# Mutating a minibinder against an Actinomycetes dual OB-containing protein

The target is the Dual OB-containing domain-containing protein from Actinomycetes: MSLLRPQPYRFQTENWLLDPDCRWRRTGRIGWSELLTLEQRPDTLWINGSRTFHGANDCVPTEKTVALRDSLKLIRVTDLTLRVNTPRARFGDPSKALSACFSHAGHAYILRVTDPTYEQEYLIRSEGTHELGESFLTISLGEPFEGHAYKLVAAIIERARIQV

The starting design is an 87-residue minibinder: GRPPRRFIIETADDGETLKALEVDTGRYVPARFYEVADHNYIIHIETPDGIIPVLVKIVPNRRADDGSRIARVITADGPVLVEIKSR

This is the structural model for those sequences.
């Protein structure tokens, strides 16, 4: 994988540069039980009912975003599946995409993953699905663009990868 | 509603410890750094009103052109905005 450069202006405001010599001292580890204290339990991830062709409940029409008051949620899902596919293959674009498939509070979601660790690990793989099990997800709602705000999985924390 | 509380996470002069500047008050509070998994970390901003957790991913194996490490801040919902002081 080649080096990635910062993305358009919005990504740059979310990406911060640390001094290369900076080494933050770890106070300790946070385990699963401590993450549970941070869990949010919304009935829906903002507003449901709209989808892109390859998604499910993955966007909100711009006119419906005016009443929304937050742009991040931290949720727990019991059975996370990742999907690697080529969503624009019928248009001649071989670029792969990574999506998260899960249920939460009785609703199905298929959202694009933007967690760089998982993108780096999974986008080199062939098309298919991968079961990750119980996970915390940070879900972001982007600013509206061309009629919709998109729900994105910004971070994945698998229970299976936590040592404490 | 209320405007969000804004914090700037700074590296202290020792290069290892964190502190957080609350922008609107100019006051510094302690900040502590905890590891979770897969380059995910939680920073606890320790305010008098309680702990504000900030989820951060420090991107592995990537550097900016000037050698800087890249951190992505993924804050929990609420009336709080967080940035990390660069350079």
């Amino acid at each position: 994988m080649s080096l990635l450069r910062p993305q358009p202006y919005r990504f740059q405001t979310e990406n911060w540069l640390l001094d290369p010599d900076c080494r933050w001292r770890r106070t300790g580890r946070i385990g699963w039980s401590e993450l549970l204290t941070l869990e949010q339990r919304p009935d829906t991830l903002w507003i449901n009912g709209s989808r892109t062709f390859h998604g499910a409940n993955d966007c909100v029409p711009t006119e419906k975003t005016v009443a929304l008051r937050d742009s991040l949620k931290l949720i727990r899902v019991t059975d996370l599946t990742l999907r690697v596919n080529t969503p624009r293959a019928r248009f001649g674009d071989p670029s792969k995409a990574l999506s998260a498939c899960f249920s939460h509070a009785g609703h199905a979601y298929i959202l694009r993953v933007t967690d760089p660790t998982y993108e780096q690990e999974y986008l080199i793989r062939s098309e298919g699905t991968h079961e990750l099990g119980e996970s915390f997800l940070t879900i972001s709602l982007g600013e509206p663009f061309e009629g919709h705000a998109y729900k994105l999985v910004a971070a994945i924390i698998e229970r299976a990868r936590i040592q404490v | 509603g209320r405007p969000p509380r804004r914090f700037i996470i700074e590296t202290a002069d020792d290069g290892e410890t964190l502190k957080a500047l609350e922008v609107d008050t100019g006051r510094y509070v302690p900040a502590r750094f905890y590891e979770v998994a897969d380059h995910n970390y939680i920073i606890h901003i320790e305010t008098p009103d309680g702990i504000i957790p900030v989820l951060v991913k420090i991107v592995p194996n990537r550097r900016a052109d000037d050698g800087s490490r890249i951190a992505r801040v993924i804050t929990a919902d609420g009336p709080v905005l967080v940035e990390i002081k660069s350079r």

The site spans a target strand and loop, from E14 to I30, and a neighbouring surface that includes L35, L38, T138 and I157. Binder strands 3 and 6 pair with the target backbone, while binder L18, F33, I58 and I84 gather around target W24. All structures and binding outcomes here are computer predictions, and none has been measured. Each variant is made from the best design so far, the working design, and compared with it.

## Around target W24 and binder strand 4

The predicted grip of the L18Y variant on the target loosens. Binder L18, on strand 2, rests against target W24. The larger, more polar tyrosine may fit poorly beside that ring, but the variant cannot be placed reliably enough to tell.

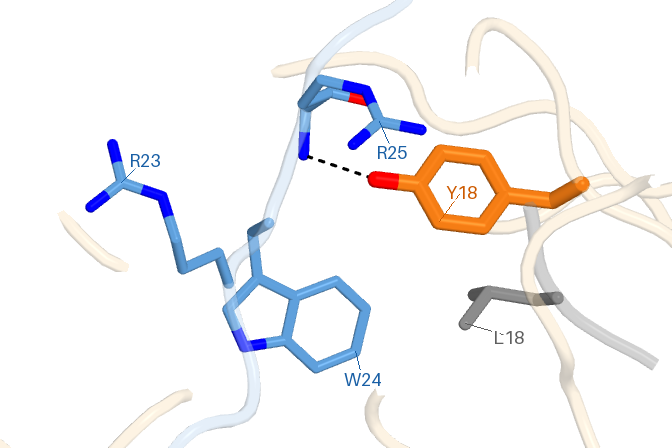
Binder L18Y is shown with target R23, W24 and R25, with the old side chain gray, the new one orange and target residues blue. Throughout, dashed lines are the polar contacts of just the one model drawn; the text goes by what most predictions agree on, which may be fewer bonds.

Per the model, H44K probably impairs recognition of the target. On strand 4, the histidine lies against target I30, whereas the lysine forms a salt bridge with target E34, and binder V36 picks up I30. An exposed ion pair competes with water, so it may offer little in exchange for the ring's packing.

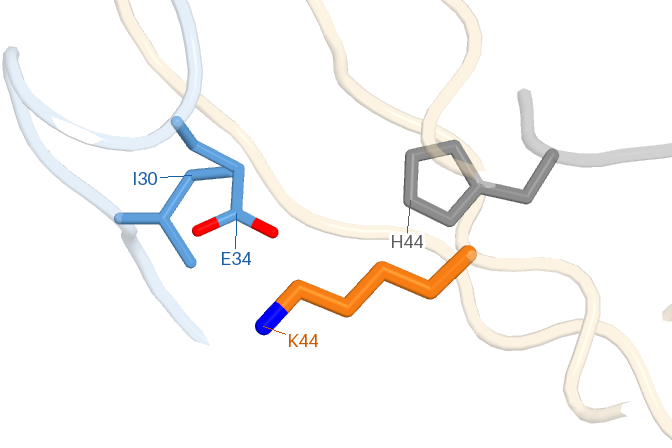
Binder H44K is shown with target I30 and E34.

I43K leaves the binder's computed hold on the target far looser than the working design's. This strand 4 isoleucine only grazes target W24, and the variant has no dependable bound structure. So faint a contact hardly explains the loss; perhaps a charge here disturbs the binder's own fold.

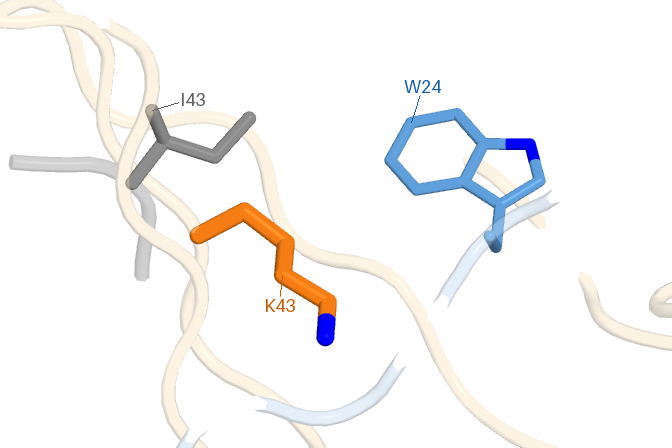
Binder I43K appears beside target W24.

## The surface near target D115 and T117

The K57L form of the binder is predicted to grip the target far more tightly. On strand 5, the lysine's salt bridge to target D115 gives way to leucine contacts with target A154 and A155, and binder A37 also meets target I157. Alanines offer a small nonpolar surface, and covering it is plausibly worth more than the ion pair. K57L enters the working design.

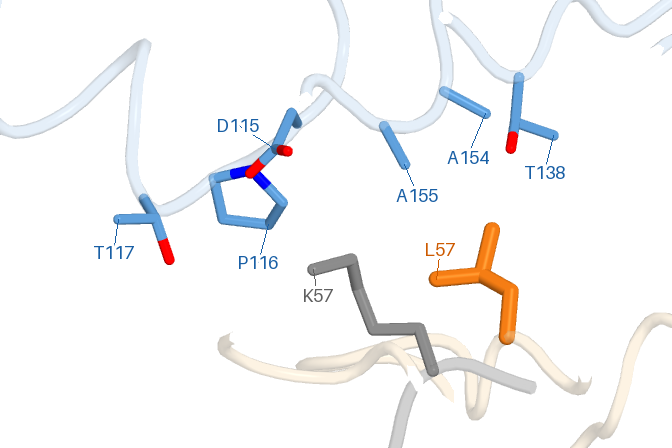
Binder K57L is shown with target residues including D115, A154 and A155.

With D38E, the modelled grip neither tightens nor loosens appreciably. The loop aspartate just brushes target T117, and the longer glutamate reaches it with a hydrogen bond. That bond may only repay the cost of ordering a more flexible side chain. The binder keeps D38.

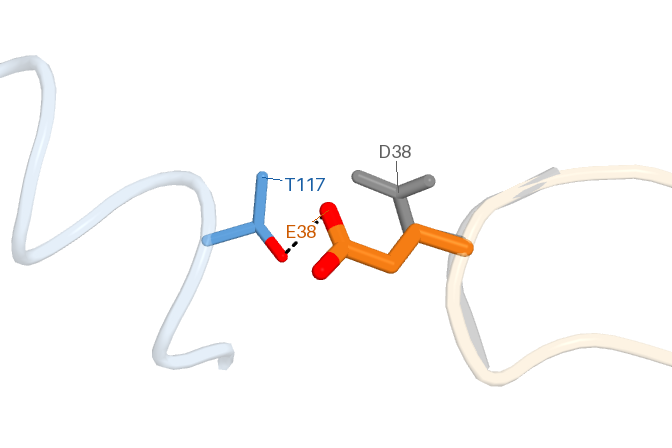
Binder D38E appears beside target T117.

## Along the target's strand and loop

Per the model, A76M/S86V probably impairs recognition severely. On strand 6, methionine skims target T37 and L38 just as alanine does. In the binder's tail, valine trades the serine's hydrogen bond to target D19 for packing against target L18 and D19. Losing the hydroxyl beside an aspartate could be costly, as could accommodating the methionine, and this variant cannot separate the two.

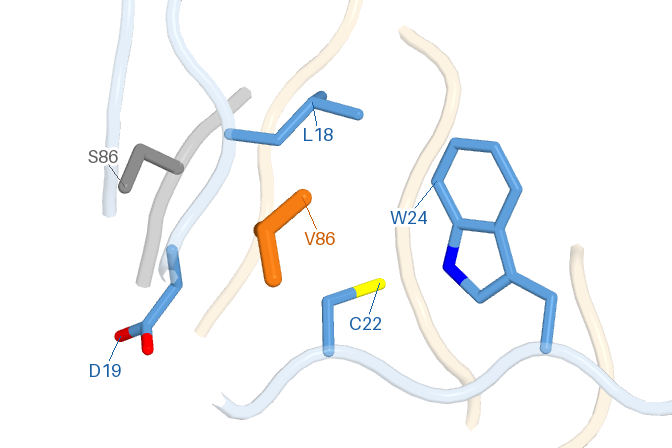
Binder S86V is shown with target L18, D19, C22 and W24, with the old binder laid onto the new pose.

T17H/F33T leaves the predicted hold much looser. Binder T17, in a loop, hydrogen-bonds to target R25, while histidine finds no lasting partner. On strand 3, F33 lies across target W24, R25 and R26; threonine keeps the backbone pairing with target T27 but packs only against W24. Binder T11 also loses its hydrogen bond to that tryptophan. Thinner coverage of the target loop is a likely cause, and either mutation could contribute.

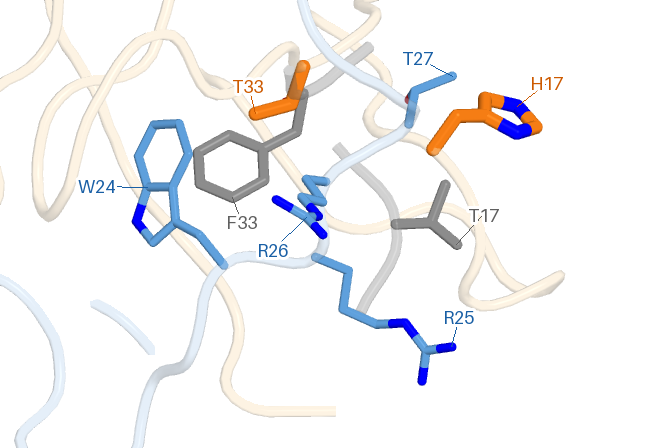
Binder T17H/F33T is shown with target W24, R25, R26 and T27.

## The binder's peripheral loops

The R63D form is expected to grip the target more tightly. The arginine makes only glancing contact with target P20, and the aspartate has no steady partner. Elsewhere, binder S68 shifts from target L17 to P20, binder I70 takes up L17, and binder H39 replaces binder P60 against target P116. The benefit may come from loop shape or overall charge, though the contacts do not settle it. R63D is carried forward.

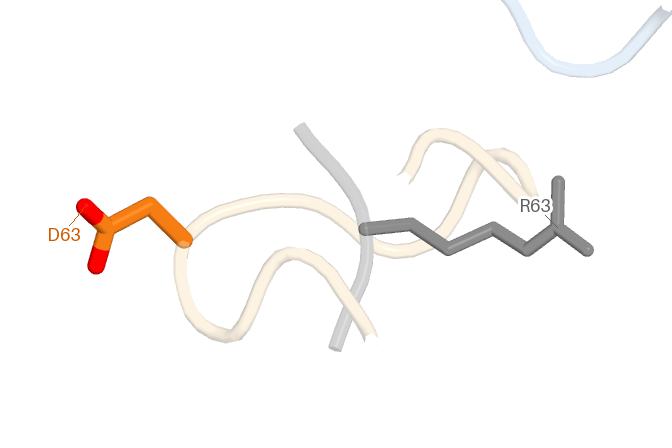
Binder R63D is shown with the old binder laid onto the new pose and no target residue close enough to draw.

The computed grip of the P48D variant stays about the same. Neither residue at this loop position engages the target consistently. A salt bridge appears between binder R87 and target D19 without evident benefit, and the binder keeps P48.

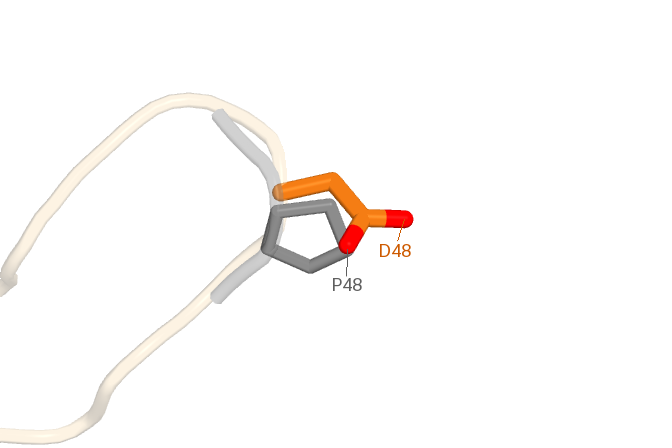
Binder P48D is shown with no target residue near enough to draw.

According to the model, R62D probably leaves recognition intact. The loop arginine's salt bridge to target E119 disappears and the aspartate makes no replacement, which suggests that this ion pair contributes little. The mutation is not kept.

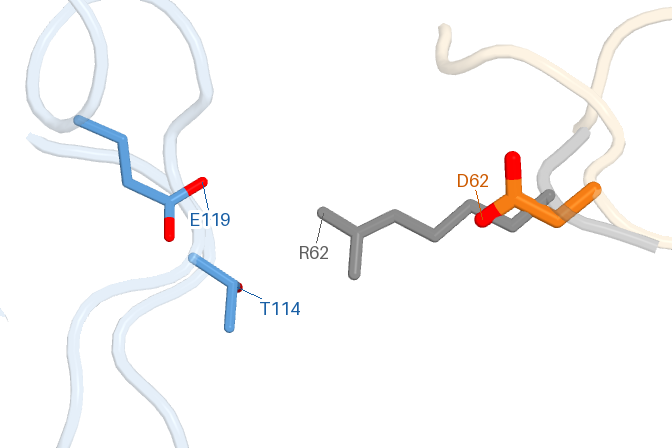
Binder R62D is shown with target T114 and E119.

## Binder strand 6

I74V/D77S leaves the modelled hold tighter than the working design's. The smaller valine keeps the isoleucine's contacts with target L72, L74 and T138, while loop position 77 goes from brushing target Q40 to brushing target L38. Between them, binder T75 now settles against target L38 and L74 and hydrogen-bonds to target Q40, although binder V73 loses its packing with target W16. Smaller side chains may let this segment seat better, but neither mutation can be credited alone. Both join the working design.

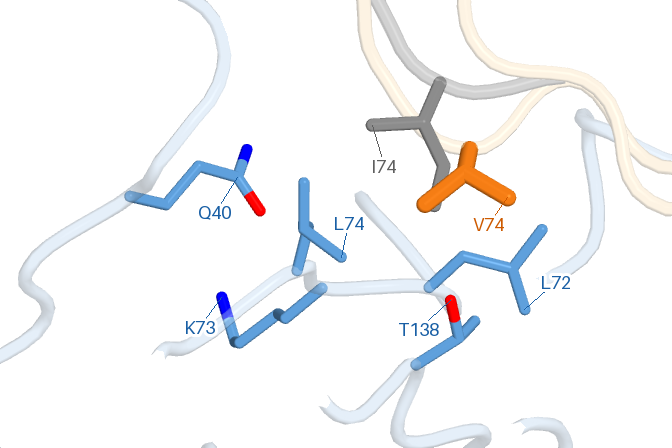
Binder I74V is shown with target Q40, L72, K73, L74 and T138.

The R72D/V74P form is predicted to grip far less tightly. In the working design, binder R72 hydrogen-bonds to target N15 and leans on target L72, beside the patch covered by binder V74. The variant yields no trustworthy placement. Proline lacks a backbone NH and often disrupts strands, while aspartate lacks arginine's reach, so either could unseat this edge.

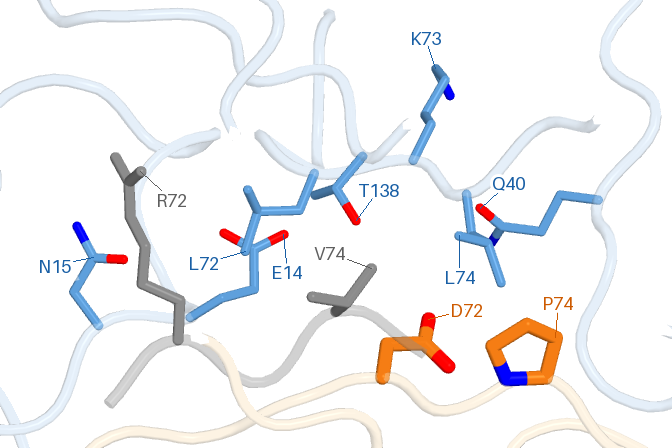
Binder R72D/V74P is laid onto the earlier design's pose, beside target residues including E14, N15, L72, L74 and T138.

## Binder strands 3 and 4

The predicted grip of the F33L variant is essentially unchanged. Leucine preserves the contacts with target W24 and R26 and the backbone pairing with target T27. A sizeable hydrophobic side chain therefore seems sufficient, even without an aromatic ring. The working design retains F33.

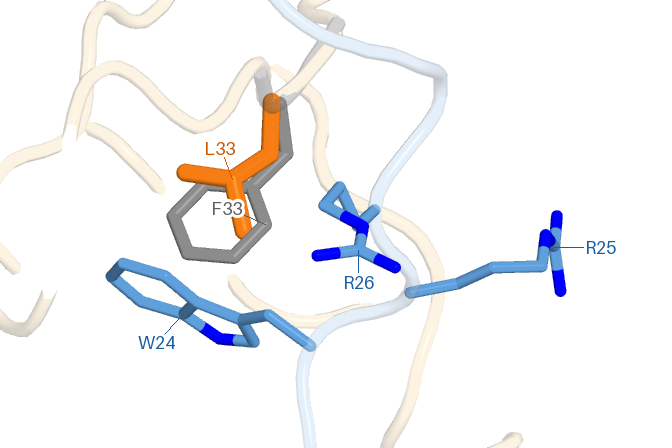
Binder F33L is shown with target W24, R25 and R26.

Per the model, H44K/R62D probably leaves recognition as it is. Binder H44 by now touches target I30 and E34 and hydrogen-bonds to the latter. Lysine replaces all this with a salt bridge to E34, while R62D again removes the bridge to target E119. H44K alone is unfavorable in the starting design, so its cost seems to depend on context, whether R62D or the mutations adopted since. The pair is not kept.

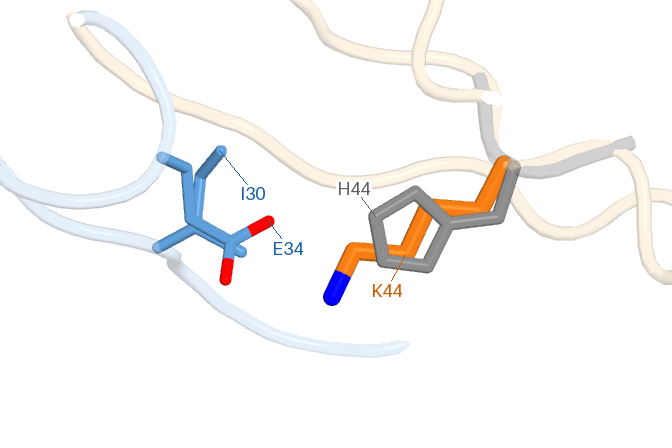
Binder H44K appears beside target I30 and E34.

V36Q leaves the computed hold looser. On strand 3, valine sits among target L35, I157 and I162. Glutamine keeps L35 and adds contact with target I30 and a backbone hydrogen bond to target R29, but gives up I157 and I162. Binder L57 also loses target A154. A polar amide probably suits this hydrophobic patch less well than a compact valine.

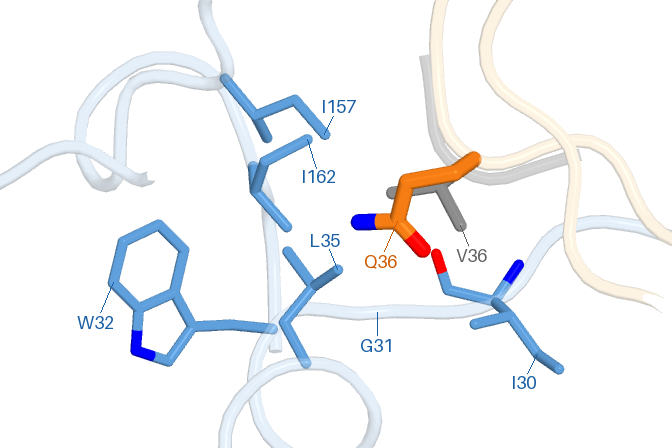
Binder V36Q is shown with target residues including I30, L35, I157 and I162.

## Binder strand 7 and the tail

The I84D/S86M form is expected to grip the target less tightly. Binder I84 nestles against target W16 and W24, whereas aspartate makes only a backbone hydrogen bond to W16. Binder S86 touches target L18 and C22 and hydrogen-bonds to the backbone of target D19; methionine lies against W16 instead. Both a charge beside the tryptophans and the missing hydroxyl are plausible causes.

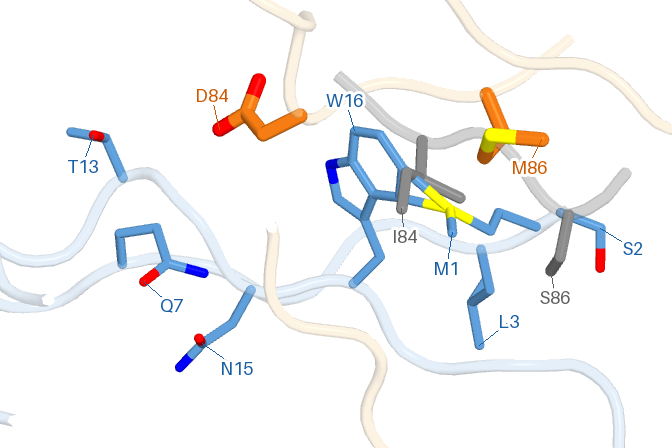
Binder I84D/S86M is shown with target residues including T13, N15 and W16, with the old binder laid onto the new pose.

## The interface as a whole

The best design carries K57L/R63D/I74V/D77S. It is predicted to bind far better than the starting design, and its interface is modelled with confidence.

Its sequence is: GRPPRRFIIETADDGETLKALEVDTGRYVPARFYEVADHNYIIHIETPDGIIPVLVLIVPNRDADDGSRIARVVTASGPVLVEIKSR

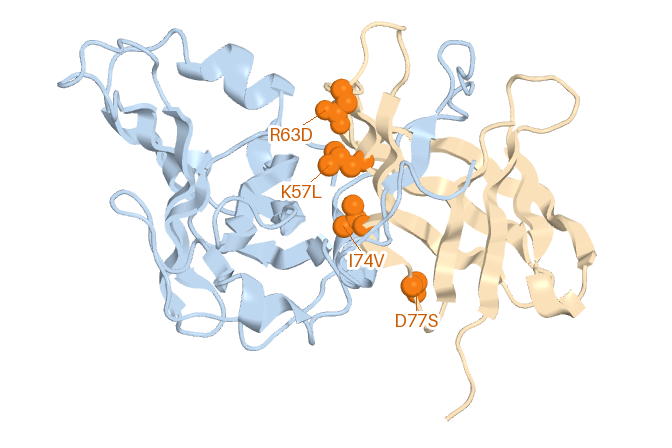
The final complex is shown with the target pale blue, the binder pale orange and the side chains that differ from the start as orange spheres.

The predictions favor a binder that keeps its backbone pairing: F33 and E35 with target T27, G28 and I30, and R69, A71 and V73 with target L18, W16 and E14. On that frame they favor nonpolar side chains of fitting size. The clearest cases are binder L57 over target A154 and A155, binder V36 among target L35, I157 and I162, and binder L18 against target W24. Binder position 33 accepts phenylalanine or leucine, and aspartate is preferred to arginine at 63, apparently through an indirect effect.

Evidence from paired mutations is less specific, but it supports binder V74 with S77 around T75, along with keeping binder T17, R72, I84 and S86. The predictions argue against lysine at binder position 43, tyrosine at 18 and glutamine at 36, and suggest caution with proline in strand 6 or a charge at 84. They give little reason to chase polar contacts at binder positions 38, 44 or 62. The largest predicted gain comes from giving up a salt bridge and covering nonpolar target surface.